Scientist: The target is a bacterial addiction module antidote protein of the HigA family.

Target sequence: MKIPTHRPPTHPGEMLLEEFMIDQSLTPQKIAESIGVTEQQIVDLIAGKQHITPSLALRLSRFFGISVDFWMNLQVRWDLLYYAQQAEAEFLNTINPFVA

Starting binder sequence: DLKKIISLLPEETQKEIKEALDDPSKAAEILQEALLTYEPSEEELKKKGVTPERWRIKQEIAELTKGNPASQGFLERYVERALQ

This is the structural model for those sequences.
Amino acid sequence: MKIPTHRPPTHPGEMLLEEFMIDQSLTPQKIAESIGVTEQQIVDLIAGKQHITPSLALRLSRFFGISVDFWMNLQVRWDLLYYAQQAEAEFLNTINPFVA
Amino acid sequence: DLKKIISLLPEETQKEIKEALDDPSKAAEILQEALLTYEPSEEELKKKGVTPERWRIKQEIAELTKGNPASQGFLERYVERALQ
């Protein structure tokens, strides 16, 4: 029997704060200055008020030495799993697969 | 804290990671594979002071960096920081 190992994915802002900033004593101001965005953009991302855009993902990828796919996939996983677990699940069941 | 995460792994795996200190790429590969395959109980997590969220975040990093050369430098530095 397959043991379920899935849980809601981590929001990209939470990942940034918890795994990239706290242990390395990085502030939103330092990141913003380093990658050429406003401090408010980093604050909003951490607070879950802003999505990681491709532009922001590219900048974070360069700064942290991690693939752009890392950030983009985090955002996609959050959006897909988060919304699929909402009320939309019932509506999605009404959509029939295309039959060729 | 990656040090606490490593302490949750089977003792043989911990030894392999420490023996690979001269080769950060190898140490990172061993840790990544362990994070993808090992699942500690909630009791083991509590004994080490690791929340389920922190464990799962480490697994997400392993999942999203697996097989991606562009993430190799990050993984090596990530492991090196934990083993200092």

Colleague: Every structure and outcome here is a computational prediction rather than a laboratory measurement.

Scientist: The first candidate gives the binder leucine in place of Ile57, tyrosine in place of Lys58 and leucine in place of Arg77. What happens?

Colleague: Ile57 rests against target Met15 and Glu19, Lys58 forms a salt bridge with that glutamate, and binder Arg77 hydrogen-bonds to the backbone of target Phe64. The modelled interaction gets much weaker, and no reliable pose emerges. Losing the polar contacts may be responsible, but the mutations cannot be judged separately here.

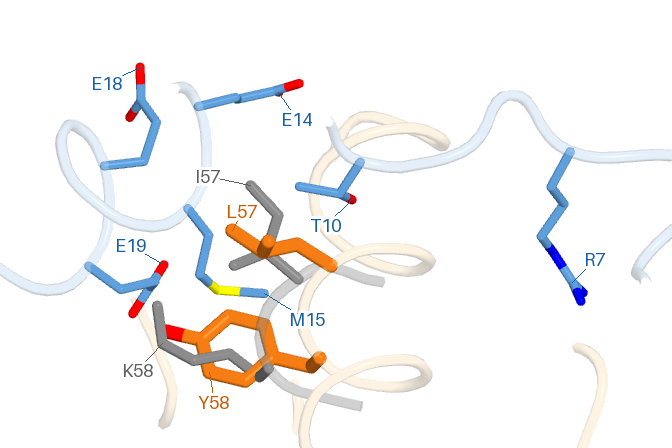
Leucine and tyrosine in place of binder Ile57 and Lys58 near target Met15 and Glu19, with old side chains gray, new ones orange and target residues blue. Only one of the repeated predictions is pictured each time, with dashes for its possible hydrogen bonds; the discussion ignores those that don't recur across predictions.

Scientist: What about leucine in place of Ile57 alone?

Colleague: Changing only that contact with target Met15 and Glu19 makes the modelled interaction stronger, and this becomes the best design so far. Leucine keeps both partners and also reaches target Thr10 and Glu18, so its shape probably fits better. That points to the other mutations as the first candidate's problem.

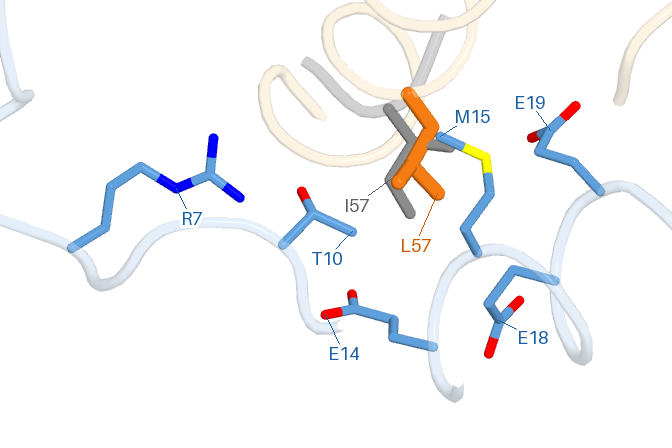
Leucine in place of binder Ile57, beside target Thr10, Met15, Glu18 and Glu19.

Scientist: Building on that, suppose the binder takes glutamate in place of Arg54, aspartate in place of Arg56, lysine in place of Glu60 and isoleucine in place of Phe74?

Colleague: Arg54 pairs with target Glu18 and Glu19, Arg56 touches target Arg7 and Thr10, Glu60 bonds to target Thr10 and Arg77, and Phe74 lies against target Phe20 and Ile66. The result is a much weaker modelled interaction, with no dependable placement. The charge reversals probably turn attractions into repulsions.

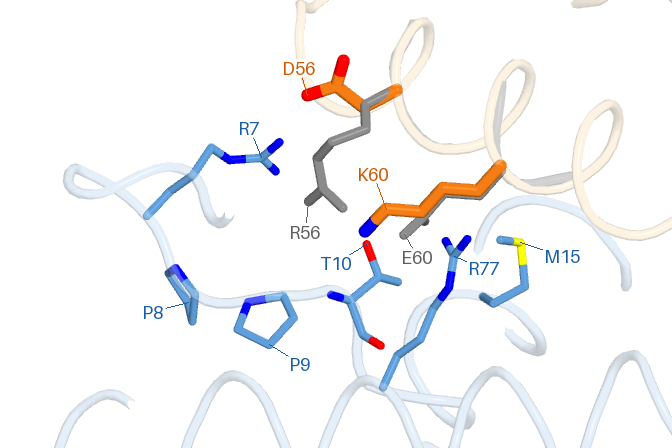
Lysine and aspartate in place of binder Glu60 and Arg56, overlaid on the earlier pose near target Arg7, Thr10 and Arg77.

Scientist: How about valine in place of Leu57, glutamate in place of Ile61 and glutamate in place of Ala70?

Colleague: Leu57 spans target Thr10, Met15, Glu18 and Glu19, Ile61 meets target Met15, Glu19 and Phe70, and Ala70 touches target Ser67. The modelled interaction weakens sharply. Valine misses Thr10 and Glu18, while binder Glu61 brings a negative charge into a partly hydrophobic site beside target Glu19. Either could contribute.

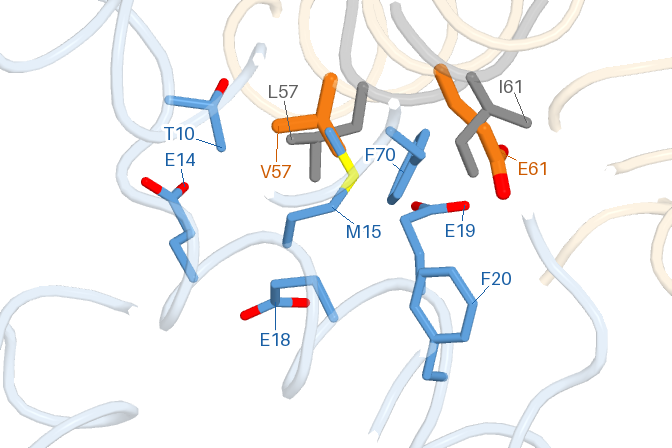
Valine and glutamate in place of binder Leu57 and Ile61, with target Met15, Glu19 and Phe70.

Scientist: And aspartate in place of Ser7, arginine in place of Leu57, glutamate in place of Asn68 and leucine in place of Ala70?

Colleague: Binder Ser7 has no steady target contact, Leu57 covers the patch around target Met15, and Asn68 and Ala70 meet target Ser67. The modelled interaction stays about the same, so these mutations are set aside. Arg57 adds salt bridges to target Glu14, Glu18 and Glu19, but Glu68 loses the hydrogen bond to Ser67 and sits near the negative target Asp69. Gains and losses may cancel.

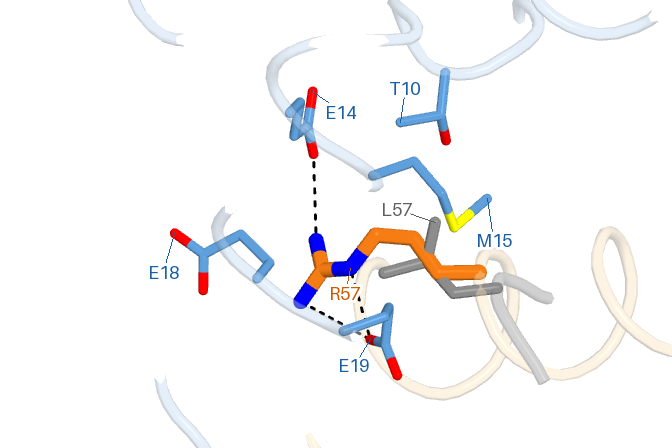
Arginine in place of binder Leu57, near target Glu14, Glu18 and Glu19.

Scientist: What comes of alanine in place of Arg54, tyrosine in place of Ile61 and proline in place of Ser71?

Colleague: Arg54 pairs with target glutamates, Ile61 sits against target Met15 and Phe70, and Ser71 hydrogen-bonds to target Ser67. This candidate's modelled interaction is far weaker, and its pose is uncertain. Alanine removes a charge, tyrosine may crowd its site, and proline may disturb the helix.

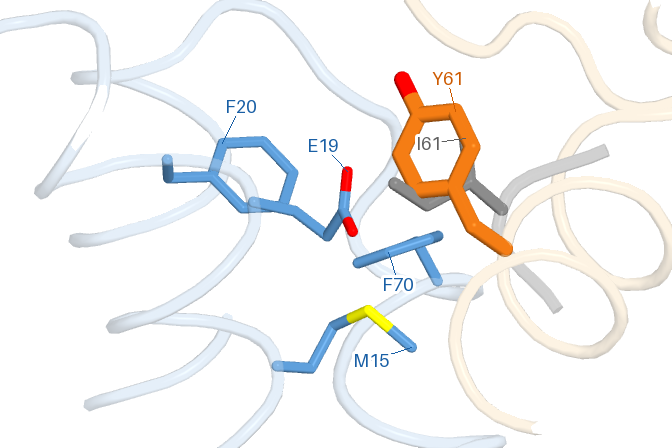
Tyrosine in place of binder Ile61, with target Met15, Glu19, Phe20 and Phe70.

Scientist: Suppose the binder has histidine in place of Arg54, lysine in place of Ser71 and phenylalanine in place of Arg77?

Colleague: Those residues supply salt bridges to target Glu18 and Glu19 and hydrogen bonds to target Ser67 and Phe64. The modelled interaction gets much weaker, without a trustworthy pose. The replacements plausibly cannot reproduce those bonds; lysine, for instance, is much longer than serine.

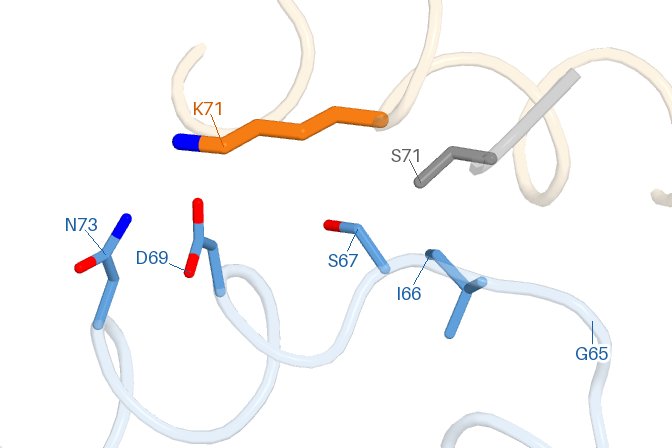
Lysine in place of binder Ser71, near target Ile66, Ser67 and Asp69.

Scientist: What about aspartate in place of Leu64, valine in place of Arg77 and lysine in place of Arg81 on the binder?

Colleague: Leu64 nestles against target Phe70, Asn73, Leu74 and Arg77. Binder Arg77 bonds to target Phe64, and Arg81 reaches target Glu19, Asp23 and Gln24. A far weaker modelled interaction follows, and the binder cannot be placed with confidence. Putting a charge against hydrophobic Phe70 and Leu74 is one likely cost.

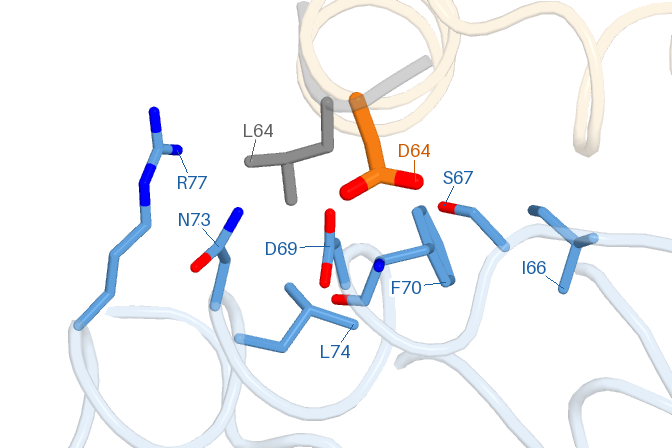
Aspartate in place of binder Leu64, overlaid on the earlier pose beside target Phe70, Asn73, Leu74 and Arg77.

Scientist: How does leucine in place of Phe74 fare?

Colleague: Binder Phe74 contacts target Phe20 and Ile66, and its backbone hydrogen-bonds to that of target Gly65. This mutation alone makes the modelled interaction much weaker. Leucine keeps the hydrophobic partners and adds target Phe70, but the Gly65 bond disappears, as does binder Ser71's bond to the backbone of target Ser67. The ring may help align the helix with this target loop.

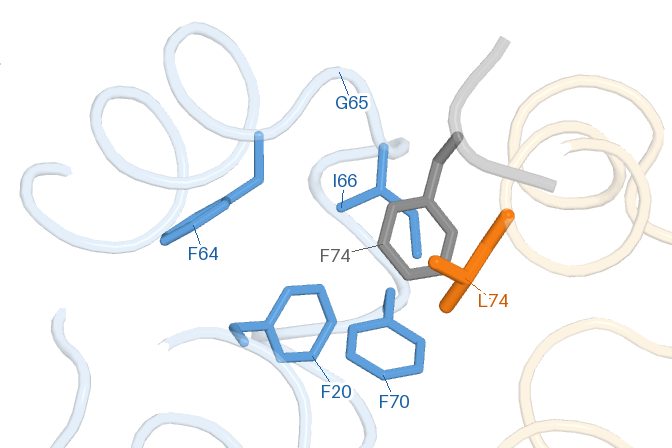
Leucine in place of binder Phe74, with target Phe20, Gly65, Ile66 and Phe70.

Scientist: And arginine in place of Leu57, aspartate in place of Ala70 and arginine in place of Glu80?

Colleague: Leu57 covers the patch around target Met15, Ala70 touches target Ser67, and Glu80 has no regular target partner. The modelled interaction gets stronger, making this the best design so far. Arg57 preserves leucine's packing and adds salt bridges to target Glu14, Glu18 and Glu19, while Asp70 still touches Ser67 and Arg80 makes no steady contact. Arg57 is a plausible contributor, though no candidate isolates it.

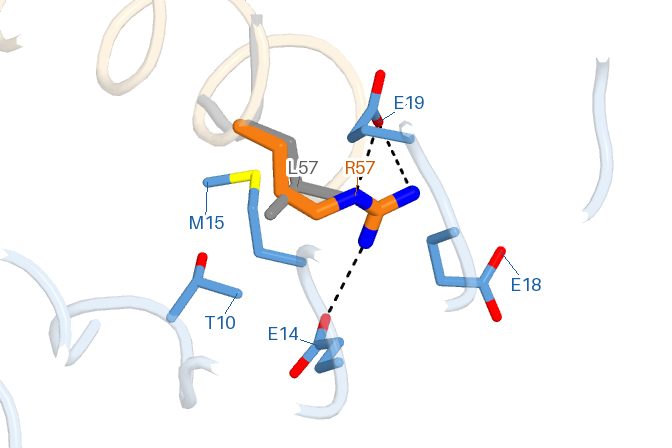
Arginine in place of binder Leu57, among target Glu14, Met15, Glu18 and Glu19.

Scientist: From there, what about glutamine in place of Arg54, aspartate in place of Arg57 and histidine in place of Arg81?

Colleague: Arg54 now pairs with target Asp23, Arg57 with the glutamate cluster, and Arg81 leans on target Gln24. The modelled interaction becomes far weaker. Gln54 only grazes target Glu19, His81 has no lasting contact, and Asp57 lies near target Glu14 and Glu19. Repulsion and lost salt bridges probably outweigh its new hydrogen bond to target Thr10.

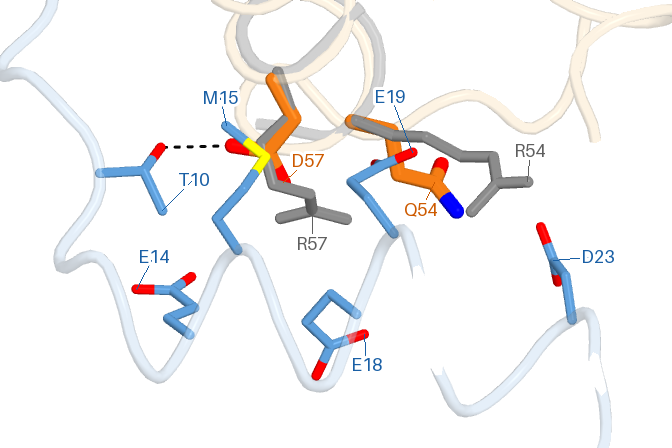
Aspartate and glutamine in place of binder Arg57 and Arg54, near target Glu14, Glu19 and Asp23.

Scientist: What does tryptophan in place of Leu75 do?

Colleague: Binder Leu75 makes no consistent contact with the target. The modelled interaction is essentially unchanged, and the mutation is not kept. Tryptophan finds no steady partner either, which may explain the tolerance, although a few contacts shift elsewhere.

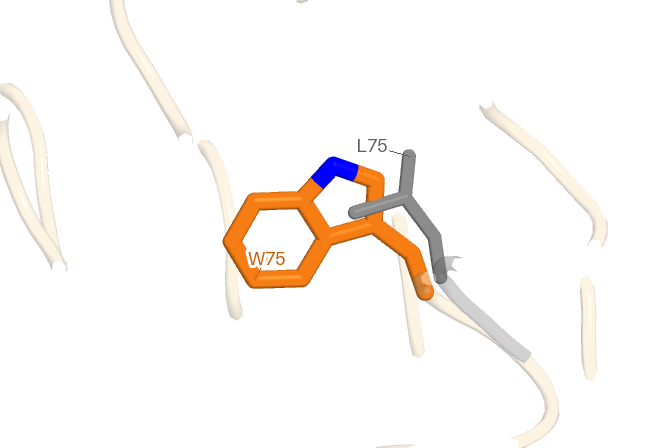
Tryptophan in place of binder Leu75, with no target residue close enough to draw.

Scientist: And tryptophan in place of Leu75 together with leucine in place of Lys26 and phenylalanine in place of Leu83?

Colleague: None of these binder residues steadily touches the target. The modelled interaction holds about level, so the best design so far stands. The replacements also stay out of the interface, which probably limits their effect.

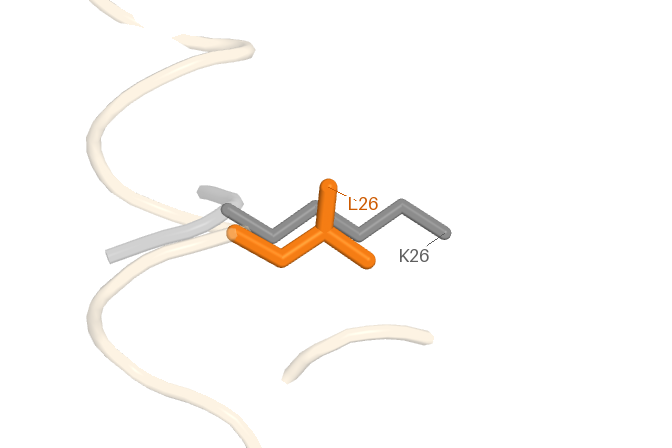
Leucine in place of binder Lys26, with no target residue nearby.

Scientist: What about serine in place of Leu2, serine in place of Ala20, leucine in place of Lys26 and phenylalanine in place of Leu83?

Colleague: These binder residues also lack steady target contacts. The modelled interaction strengthens, and this becomes the best design so far. The new side chains do not engage the target either. Elsewhere, binder Asn68 gains a hydrogen bond to target Asp69, and binder Asp1 approaches target Glu19 and Asp23 despite their like charges. The contacts do not clearly explain the gain.

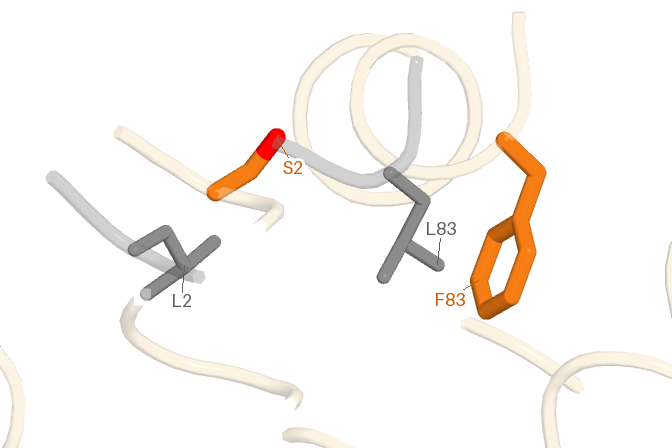
Serine and phenylalanine in place of binder Leu2 and Leu83, with no target residue within drawing range.

Scientist: On that design, how about aspartate in place of Glu60, glutamate in place of Leu64 and leucine in place of Phe74?

Colleague: Glu60 meets target Thr10 and Met15, Leu64 meets target Phe70, Leu74 and Arg77, and Phe74 meets target Phe20, Gly65 and Ile66. The modelled interaction is much weaker. Both new acids form salt bridges with target Arg77, but the leucine loses the contacts with Gly65 and Ile66. That mutation hurts on its own in an earlier design, so it may explain much of the loss.

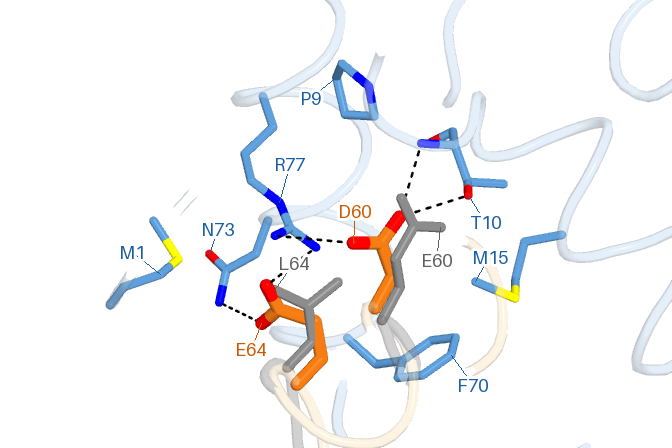
Aspartate and glutamate in place of binder Glu60 and Leu64, near target Thr10, Phe70, Asn73 and Arg77.

Scientist: What happens with tyrosine in place of Arg57?

Colleague: Binder Arg57 lies along target Thr10 and Met15 and pairs with target Glu14, Glu18 and Glu19. The modelled interaction weakens greatly. Tyrosine touches all those residues and hydrogen-bonds to Glu14, but forms no salt bridges. Since uncharged leucine serves reasonably here, the bulky ring may be a liability alongside the lost charge.

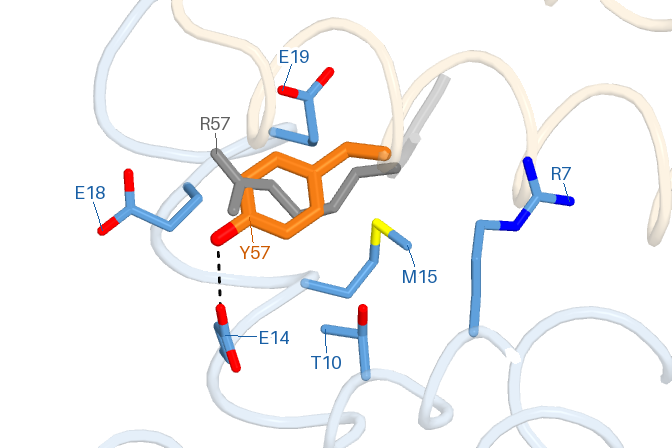
Tyrosine in place of binder Arg57, beside target Glu14, Met15, Glu18 and Glu19.

Scientist: Which design is best overall?

Colleague: The binder carrying Ser2, Ser20, Leu26, Arg57, Asp70, Arg80 and Phe83. Its interface is confidently predicted, and its modelled interaction is far stronger than the starting design's.

Its sequence is: DSKKIISLLPEETQKEIKESLDDPSLAAEILQEALLTYEPSEEELKKKGVTPERWRRKQEIAELTKGNPDSQGFLERYVRRAFQ

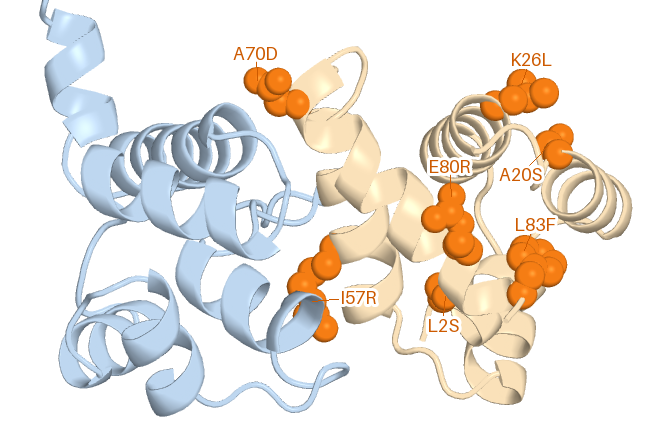
The final complex, with the target pale blue, the binder pale orange and side chains that differ from the start as orange spheres.

Scientist: So what does this target want from a binder?

Colleague: The predictions favor two helices that combine matched charges with hydrophobic packing. Positive side chains at binder positions 54, 57 and 58 face target Glu14, Glu18, Glu19 and Asp23, with arginine at 57 also covering target Met15. Binder Ile61, Leu64 and aromatic Phe74 cover the hydrophobic surface around target Phe20, Ile66 and Phe70. Binder Glu60 hydrogen-bonds to target Thr10, while binder Asn68, Ser71 and Arg77 bond along the target stretch from Phe64 to Asp69.

They disfavor acids at 57, 61 or 64, tyrosine at 57, leucine at 74, and reversing or stripping out paired charges. The evidence is clearest at 57 and 74, where single mutations isolate the effect; the rest is inferred from contacts and combined mutations.